The starting design was a helical minibinder of 93 residues, modelled against an outer membrane beta-barrel domain-containing protein from a Pseudomonadota bacterium. Every structure and binding outcome described here was computed rather than measured.

Target sequence: MRVIGLFTLSIFVSTLAYAQADSDSDSDTNSETESQAHELRTKTGKIIRPVEETFVREGSSEHKRDDLSGEILLDALGFSPYATTGLYAGYYVDPNQVFTLRLNKSEVADDDLKVQTLSVGWKSFWANSFFTHIGASARRFDWNWKVSRYDVSTGNYLTPEHLTSEYYTLTADFAIGNQWQLGNFTIGTEWVGITVPISTLGDDSVSGATAQTFSYDLNSARDDVTLSKRAQLIALRFYLGFAF

Starting binder sequence: DEYEERFRDFAEAIRKAFRIVLEFAEENDIDEEYAGLLFPVATFVLLSRKFGGSAGPSVIDFLLAALEGSDDKEVKEFAKLLKEFLEKLKEFE

In silico complex, binder last:
Amino acid sequence: MRVIGLFTLSIFVSTLAYAQADSDSDSDTNSETESQAHELRTKTGKIIRPVEETFVREGSSEHKRDDLSGEILLDALGFSPYATTGLYAGYYVDPNQVFTLRLNKSEVADDDLKVQTLSVGWKSFWANSFFTHIGASARRFDWNWKVSRYDVSTGNYLTPEHLTSEYYTLTADFAIGNQWQLGNFTIGTEWVGITVPISTLGDDSVSGATAQTFSYDLNSARDDVTLSKRAQLIALRFYLGFAF
Amino acid sequence: DEYEERFRDFAEAIRKAFRIVLEFAEENDIDEEYAGLLFPVATFVLLSRKFGGSAGPSVIDFLLAALEGSDDKEVKEFAKLLKEFLEKLKEFE
Repeated sequence: MRVIGLFTLSIFVSTLAYAQADSDSDSDTNSETESQAHELRTKTGKIIRPVEETFVREGSSEHKRDDLSGEILLDALGFSPYATTGLYAGYYVDPNQVFTLRLNKSEVADDDLKVQTLSVGWKSFWANSFFTHIGASARRFDWNWKVSRYDVSTGNYLTPEHLTSEYYTLTADFAIGNQWQLGNFTIGTEWVGITVPISTLGDDSVSGATAQTFSYDLNSARDDVTLSKRAQLIALRFYLGFAF
Repeated sequence: DEYEERFRDFAEAIRKAFRIVLEFAEENDIDEEYAGLLFPVATFVLLSRKFGGSAGPSVIDFLLAALEGSDDKEVKEFAKLLKEFLEKLKEFE
């Protein structure tokens, strides 16, 4: 019954990150730790197999990292703040310290927003698979809101207009997650994190409004820009690829 | 608030993935390292279903193809395990 290791840590980390993200509440997160207690009971006496054969001698991810120099990974999908895919590379300074580089593209459904992100960071392993990732990013925002126009005098809809805004943000990023090695394959995820915009570069005003532009649409576009410049949670980034 | 609801959805997906992986690992007496590998996959699949993205199934298909193409016996055995797990994961739709 010694299967608590990485799963328990992952659950504690996920629960803790959820509590931090959720609010300033009364720290009522104990219900999730009770699920972990049930884990211990459902592991029956079938664990007669030598634990050392499965953990230490054959194929721990920590042990496999001893010989790694780098990794080339695909950021397959993230879900917050924006759906994100891209390339993710790492350089192993030692088995537990990785300098990282990411180049990501994000598109929001509806095609209103495209974001290009370049990130550098430092990934530190604290256990077999658990890591922290601290970094900085430059994000290019390209907004293009397609909005309706209506001519009150004729009662007809006109050709849609486009509101636009283009600017950059610099961010400080922090995330936690788990990464495992399967041979030279790498699979991992960042469960939770935060990205904090520290600077905005360029003119982030909304362009393209005319006399026929509805105030609601213009104000909505401005709100979108404002929200993009606030601290945002990173939720689940799944990645996979090769290490060498 | 929509922001708060999104966090609850993520946390629920992670907790559900953990339950499913542990249940599968117990039923099949799976090594802790392999169970660890299944956890991010389960979380990814559940979130992809929740948000309706079409890219999710393609990523998993790519992963399976890459694993099955490896010459490494351990990798091939994990690919078989992953296929079984994905079938079980469909039961929780």

The binder laid its second helix across the target's strands, with Leu37, Pro40 and Phe44 covering a hydrophobic surface that included target Trp180, Trp191 and Phe238. The other helices added flanking contacts. Binder Glu33 hydrogen-bonded to target Ser61 and Asn128, and binder Glu74 formed a salt bridge with target Lys64.

The first trial gave the binder glutamine in place of Glu4 and phenylalanine in place of Leu37, and predicted binding moved downward. Glu4, in the first helix, had no steady partner, whereas Leu37 had nestled against target Trp180, Leu182 and Ile187. A rigid ring may have fitted poorly there, but the variant could not be placed reliably, and neither change was tested alone.

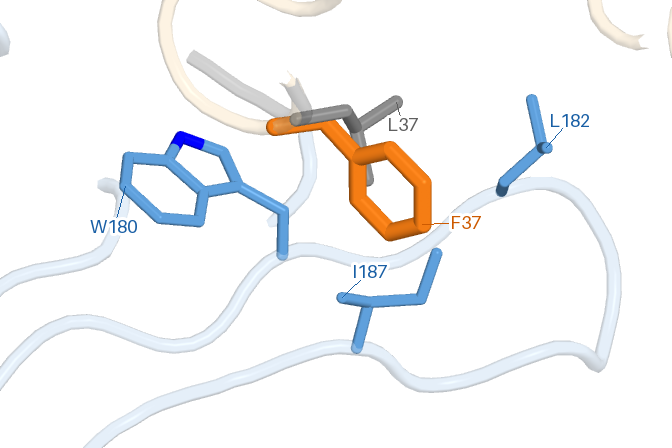
Phenylalanine in place of Leu37, overlaid on the earlier pose near target Trp180, Leu182 and Ile187, with the old side chain gray, the new one orange and target residues blue. In every panel, a dashed line is a polar contact in that particular model; the description keeps to bonds found in a majority of the models.

The second trial altered the binder with tyrosine in place of Arg15, and its predicted grip stayed about as it was. Neither side chain engaged the target steadily from this first-helix position, which probably explains the indifference. The starting design remained the running best.

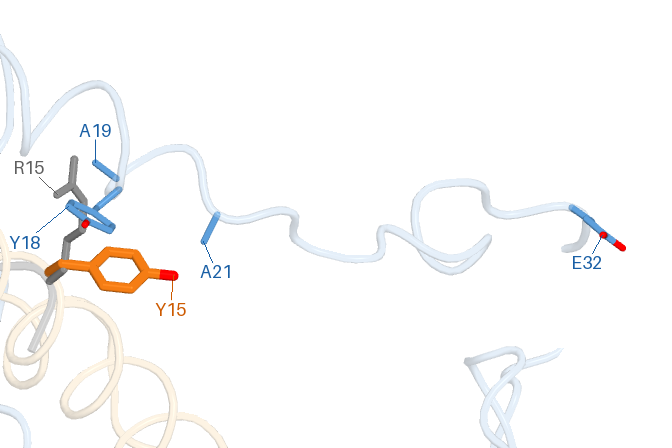
Tyrosine in place of Arg15, with target Tyr18, Ala19, Ala21 and Glu32.

With methionine in place of Leu37, the modelled complex of the third trial seemed more tightly bound. Methionine kept target Trp180 and Leu182 but gave up Ile187, and binder Ile14 left target Trp191 as the pose shifted. Those losses do not explain a gain, though a flexible, unbranched side chain may have settled more comfortably on this surface. Met37 was carried forward.

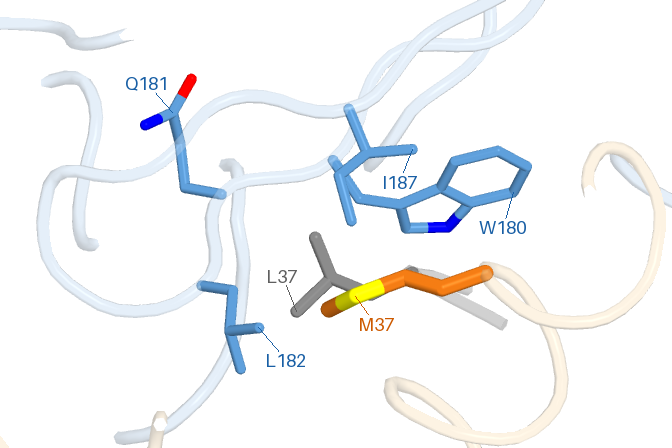
Methionine in place of Leu37, with target Trp180, Gln181, Leu182 and Ile187.

For aspartate in place of Glu33, the fourth trial predicted a decrease in binding. The shorter acid kept the hydrogen bonds to target Ser61 and Asn128, escaped the like charge of target Asp22, and gained a salt bridge to target Arg57. Its packing moved from target Ser60 and Ser61 to Trp180. These mostly attractive exchanges leave the decline unexplained, and the change was dropped.

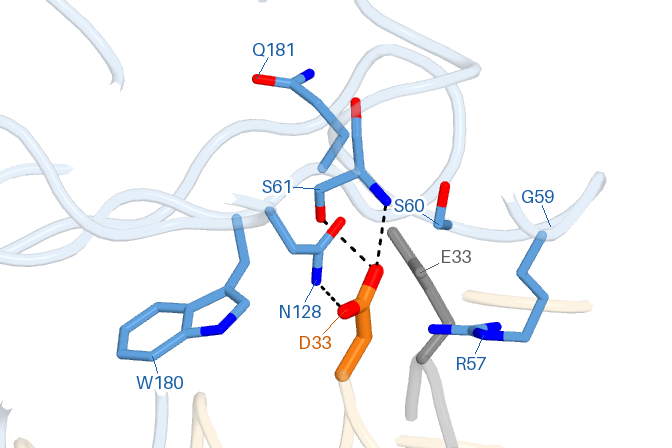
Aspartate in place of Glu33, with target Arg57, Ser60, Ser61, Asn128 and Trp180.

In the fifth trial, the binder with leucine in place of both Phe7 and Phe44 was predicted to outbind the running best. In the first helix, Phe7 had rested on target Ile4, while Leu7 only grazed target Leu233. Leu44 held on to target Leu77 and Phe238 but no longer reached Leu236. Smaller hydrophobic side chains may have let the helices reseat, although the credit cannot be divided. Both changes were kept.

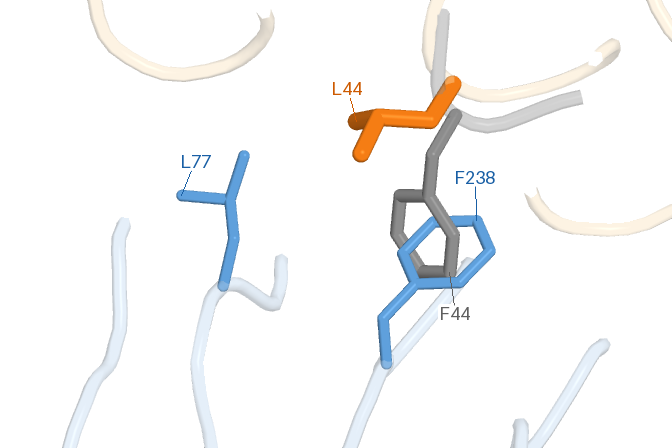
Leucine in place of Phe44, with the old binder overlaid on the new pose beside target Leu77 and Phe238.

The sixth trial put valine in place of Ile14, and the direction of predicted binding was downward. In the running best, this first-helix isoleucine leaned on target Phe12. Valine, one carbon smaller, found no steady partner, suggesting that reach mattered in this pose. Ile14 stayed.

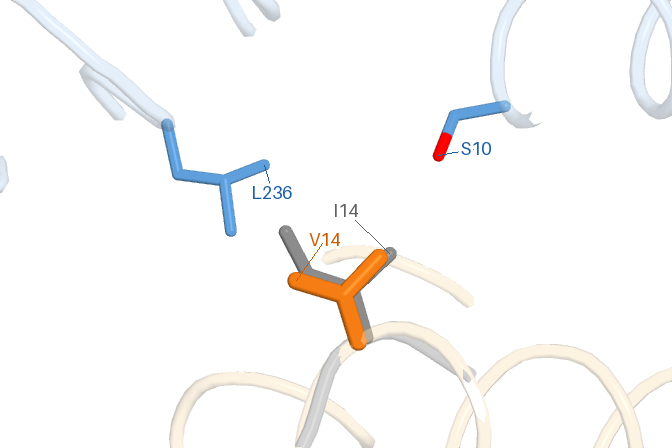
Valine in place of Ile14, with the old binder overlaid on the new pose near target Ser10 and Leu236.

The seventh trial altered the first helix with valine in place of Phe18, and the computed grip loosened. The ring had only brushed target Ser27, and valine made no lasting contact. The pose shifted, but so faint a lost contact hardly accounts for the result. Phe18 was retained.

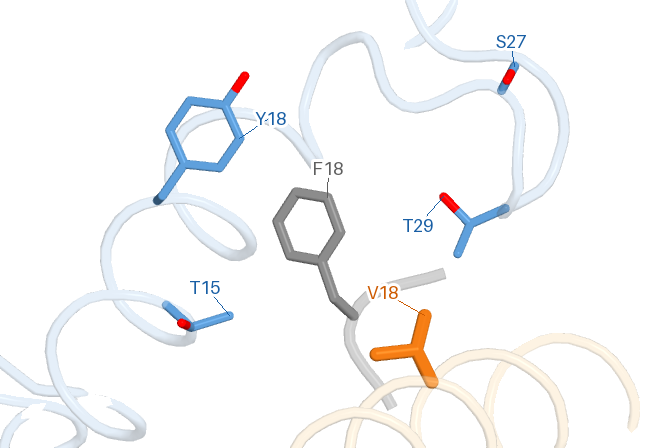
Valine in place of Phe18, with target Thr15, Tyr18, Ser27 and Thr29.

With tyrosine in place of Phe10, the modelled complex of the eighth trial seemed more tightly bound. This first-helix ring still lay against target Ala235 and Leu236, and it now also met target Leu6 and hydrogen-bonded to the backbone of target Trp191 and Leu236. The added hydroxyl probably supplied a polar anchor without sacrificing aromatic packing. Binder Leu44 and Leu47 also gained contact with target Phe79. Tyr10 joined the running best.

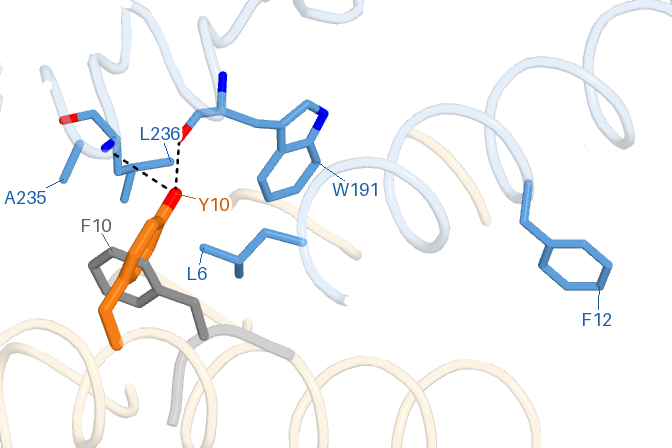
Tyrosine in place of Phe10, with target Leu6, Phe12, Trp191, Ala235 and Leu236.

For glutamate in place of Tyr3 and phenylalanine in place of Leu67, the ninth trial predicted essentially no difference in binding. Position 3 lost a glancing touch on target Leu233. In the third helix, Phe67 extended leucine's contact with target Phe185 to include Leu182 and Ile187, but binder Tyr10 lost its bond to target Trp191. Gains and losses may have cancelled, and neither change was kept.

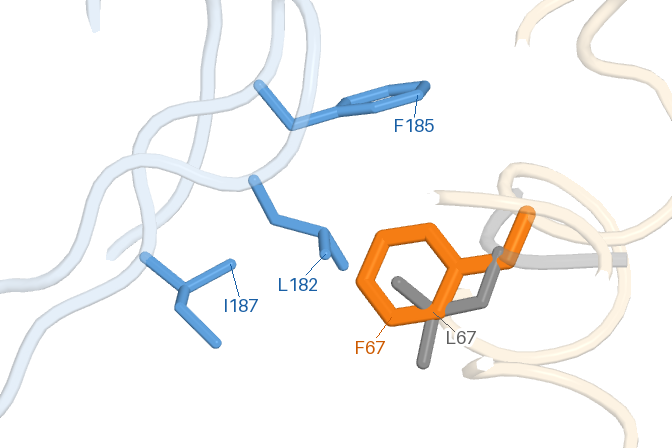
Phenylalanine in place of Leu67, with target Leu182, Phe185 and Ile187.

In the tenth trial, the binder with aspartate in place of both Glu32 and Glu33, and serine in place of Pro40, was predicted to outbind the running best. All three lay in the second helix. Position 32 had no steady partner before or after, and Asp33 preserved the bonds to target Ser61 and Asn128. Proline had pressed against target Trp180, Thr189, Trp191 and Phe238, whereas serine touched Trp180 and hydrogen-bonded to Thr189. Binder Met37 now reached target Ile187, and binder Thr43 and Leu47 reached target Leu236.

Removing a proline restores a backbone hydrogen-bond donor and may have relaxed the helix. Since Asp33 alone had fared worse earlier, Ser40 is a plausible contributor, but no variant isolated it. All three changes were carried forward.

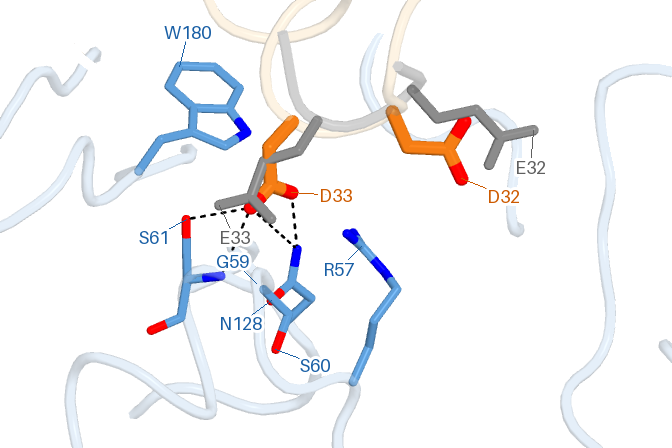
Aspartate in place of Glu32 and Glu33, with the old binder overlaid on the new pose near target Arg57, Ser61, Asn128 and Trp180.

The eleventh trial put valine in place of both Ile14 and Arg15, and leucine in place of Phe51, and predicted binding held about level. Positions 14 and 15 had no steady contacts in either design, so Val14 perhaps had less to lose than before. In the second helix, Leu51 covered target Phe79 as the ring had. The running best was unchanged.

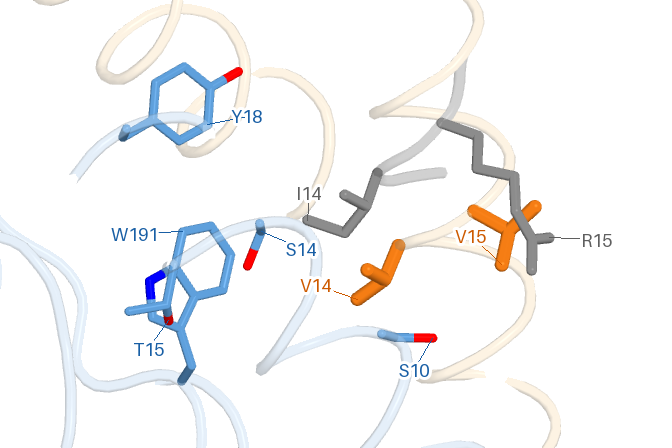
Valine in place of Ile14 and Arg15, with target Ser10, Ser14, Thr15, Tyr18 and Trp191.

The twelfth trial altered the binder with tyrosine in place of Arg15, glutamine in place of Leu47 and aspartate in place of Glu74, and its predicted grip loosened greatly. Tyr15 again found no partner. Gln47 kept target Leu236 but lost Phe79, setting a polar amide on a greasy surface. In the fourth helix, Asp74 only skimmed target Lys64 and Leu182, losing glutamate's salt bridge and packing. Either of these two changes could have been costly, and the set was discarded.

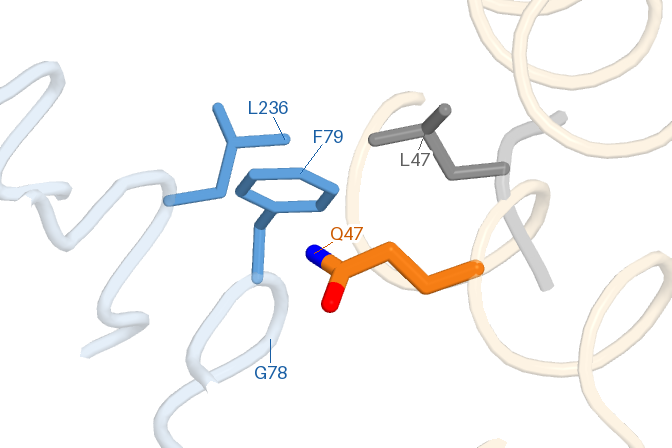
Glutamine in place of Leu47, with target Gly78, Phe79 and Leu236.

With asparagine in place of Asp33, proline in place of Phe39 and lysine in place of Leu67, the modelled complex of the thirteenth trial seemed far more loosely bound. No dependable pose emerged, so only the old contacts offer clues. Asn33 removed the charge from a hydrogen-bonding anchor, Pro39 put a helix breaker where a ring had met target Trp191, and Lys67 brought charge to a position facing target Phe185. Any of them might have hurt, and none was kept.

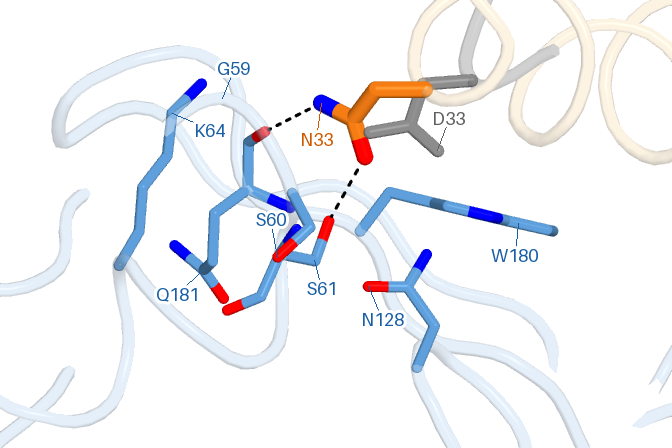
Asparagine in place of Asp33, with target Ser60, Ser61, Lys64, Asn128 and Trp180.

For lysine in place of Glu4, leucine in place of Tyr10 and isoleucine in place of Val75, the fourteenth trial predicted a decrease in binding. Lys4 gained contact with target Val3, and Ile75 sat on target Leu182 as valine had. Leu10 met target Phe7 but surrendered the backbone bond to target Trp191 and the packing on Ala235 and Leu236. That loss is the likeliest cause, though it was not isolated. The changes were set aside.

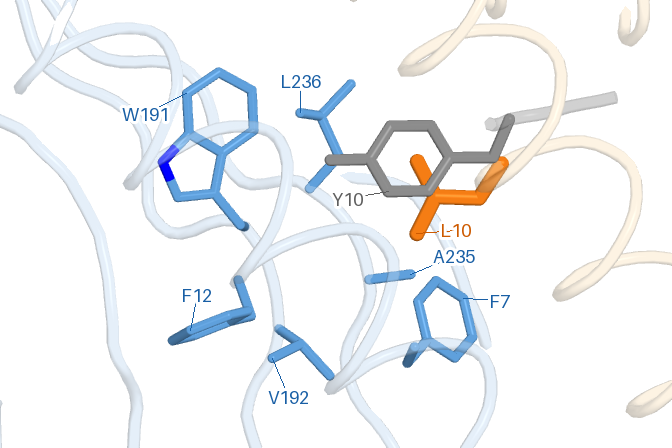
Leucine in place of Tyr10, with target Phe7, Trp191, Ala235 and Leu236.

In the fifteenth trial, the binder with serine in place of Phe18 was predicted to roughly match the running best. Neither residue held a steady contact, so the ring appeared dispensable in this pose, despite the earlier result with valine. The change was not adopted.

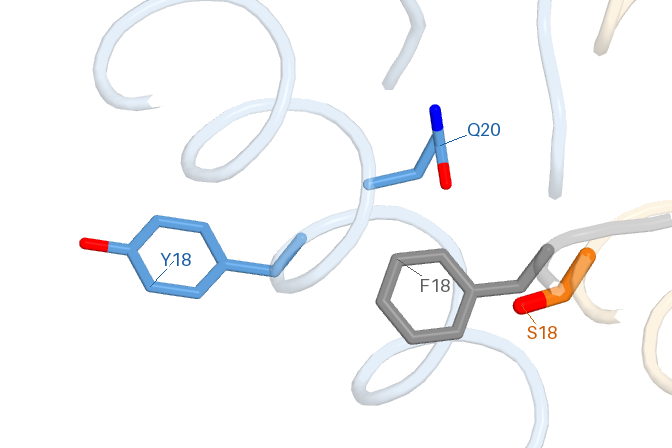
Serine in place of Phe18, with target Tyr18 and Gln20.

The overall best was the design from the tenth trial, predicted to bind far better than the start and with a confidently modelled interface. It carried Leu7, Tyr10, Asp32, Asp33, Met37, Ser40 and Leu44.

Final binder sequence: DEYEERLRDYAEAIRKAFRIVLEFAEENDIDDDYAGMLFSVATLVLLSRKFGGSAGPSVIDFLLAALEGSDDKEVKEFAKLLKEFLEKLKEFE

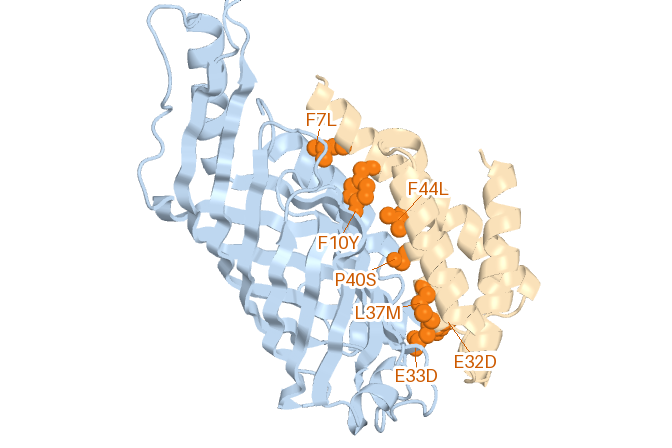
The whole final complex, with the target pale blue, the binder pale orange and the side chains that differ from the start as orange spheres.

Against this target, the predictions favored a largely hydrophobic second helix lying across the strands: flexible Met37 against target Trp180 and Leu182, Phe39 against target Trp191, and leucines at 44 and 47 against target Phe79 and Leu236. Nonpolar side chains at binder positions 63, 67, 75 and 78 extended that surface over target Phe185 and Leu182. The favored polar anchors were Tyr10 for the backbone of target Trp191, Ser40 for target Thr189, an acid at 33 for target Ser61 and Asn128, and a glutamate at 74 long enough to reach target Lys64.

Binder position 15 offered little to gain, and valine alone at 14 or 18 lowered predicted binding. With the caution that each was tried alongside other changes, the predictions also argued against a ring at 37, proline at 39, polar or charged side chains at 47 and 67, a shorter acid at 74, and giving up the tyrosine at 10.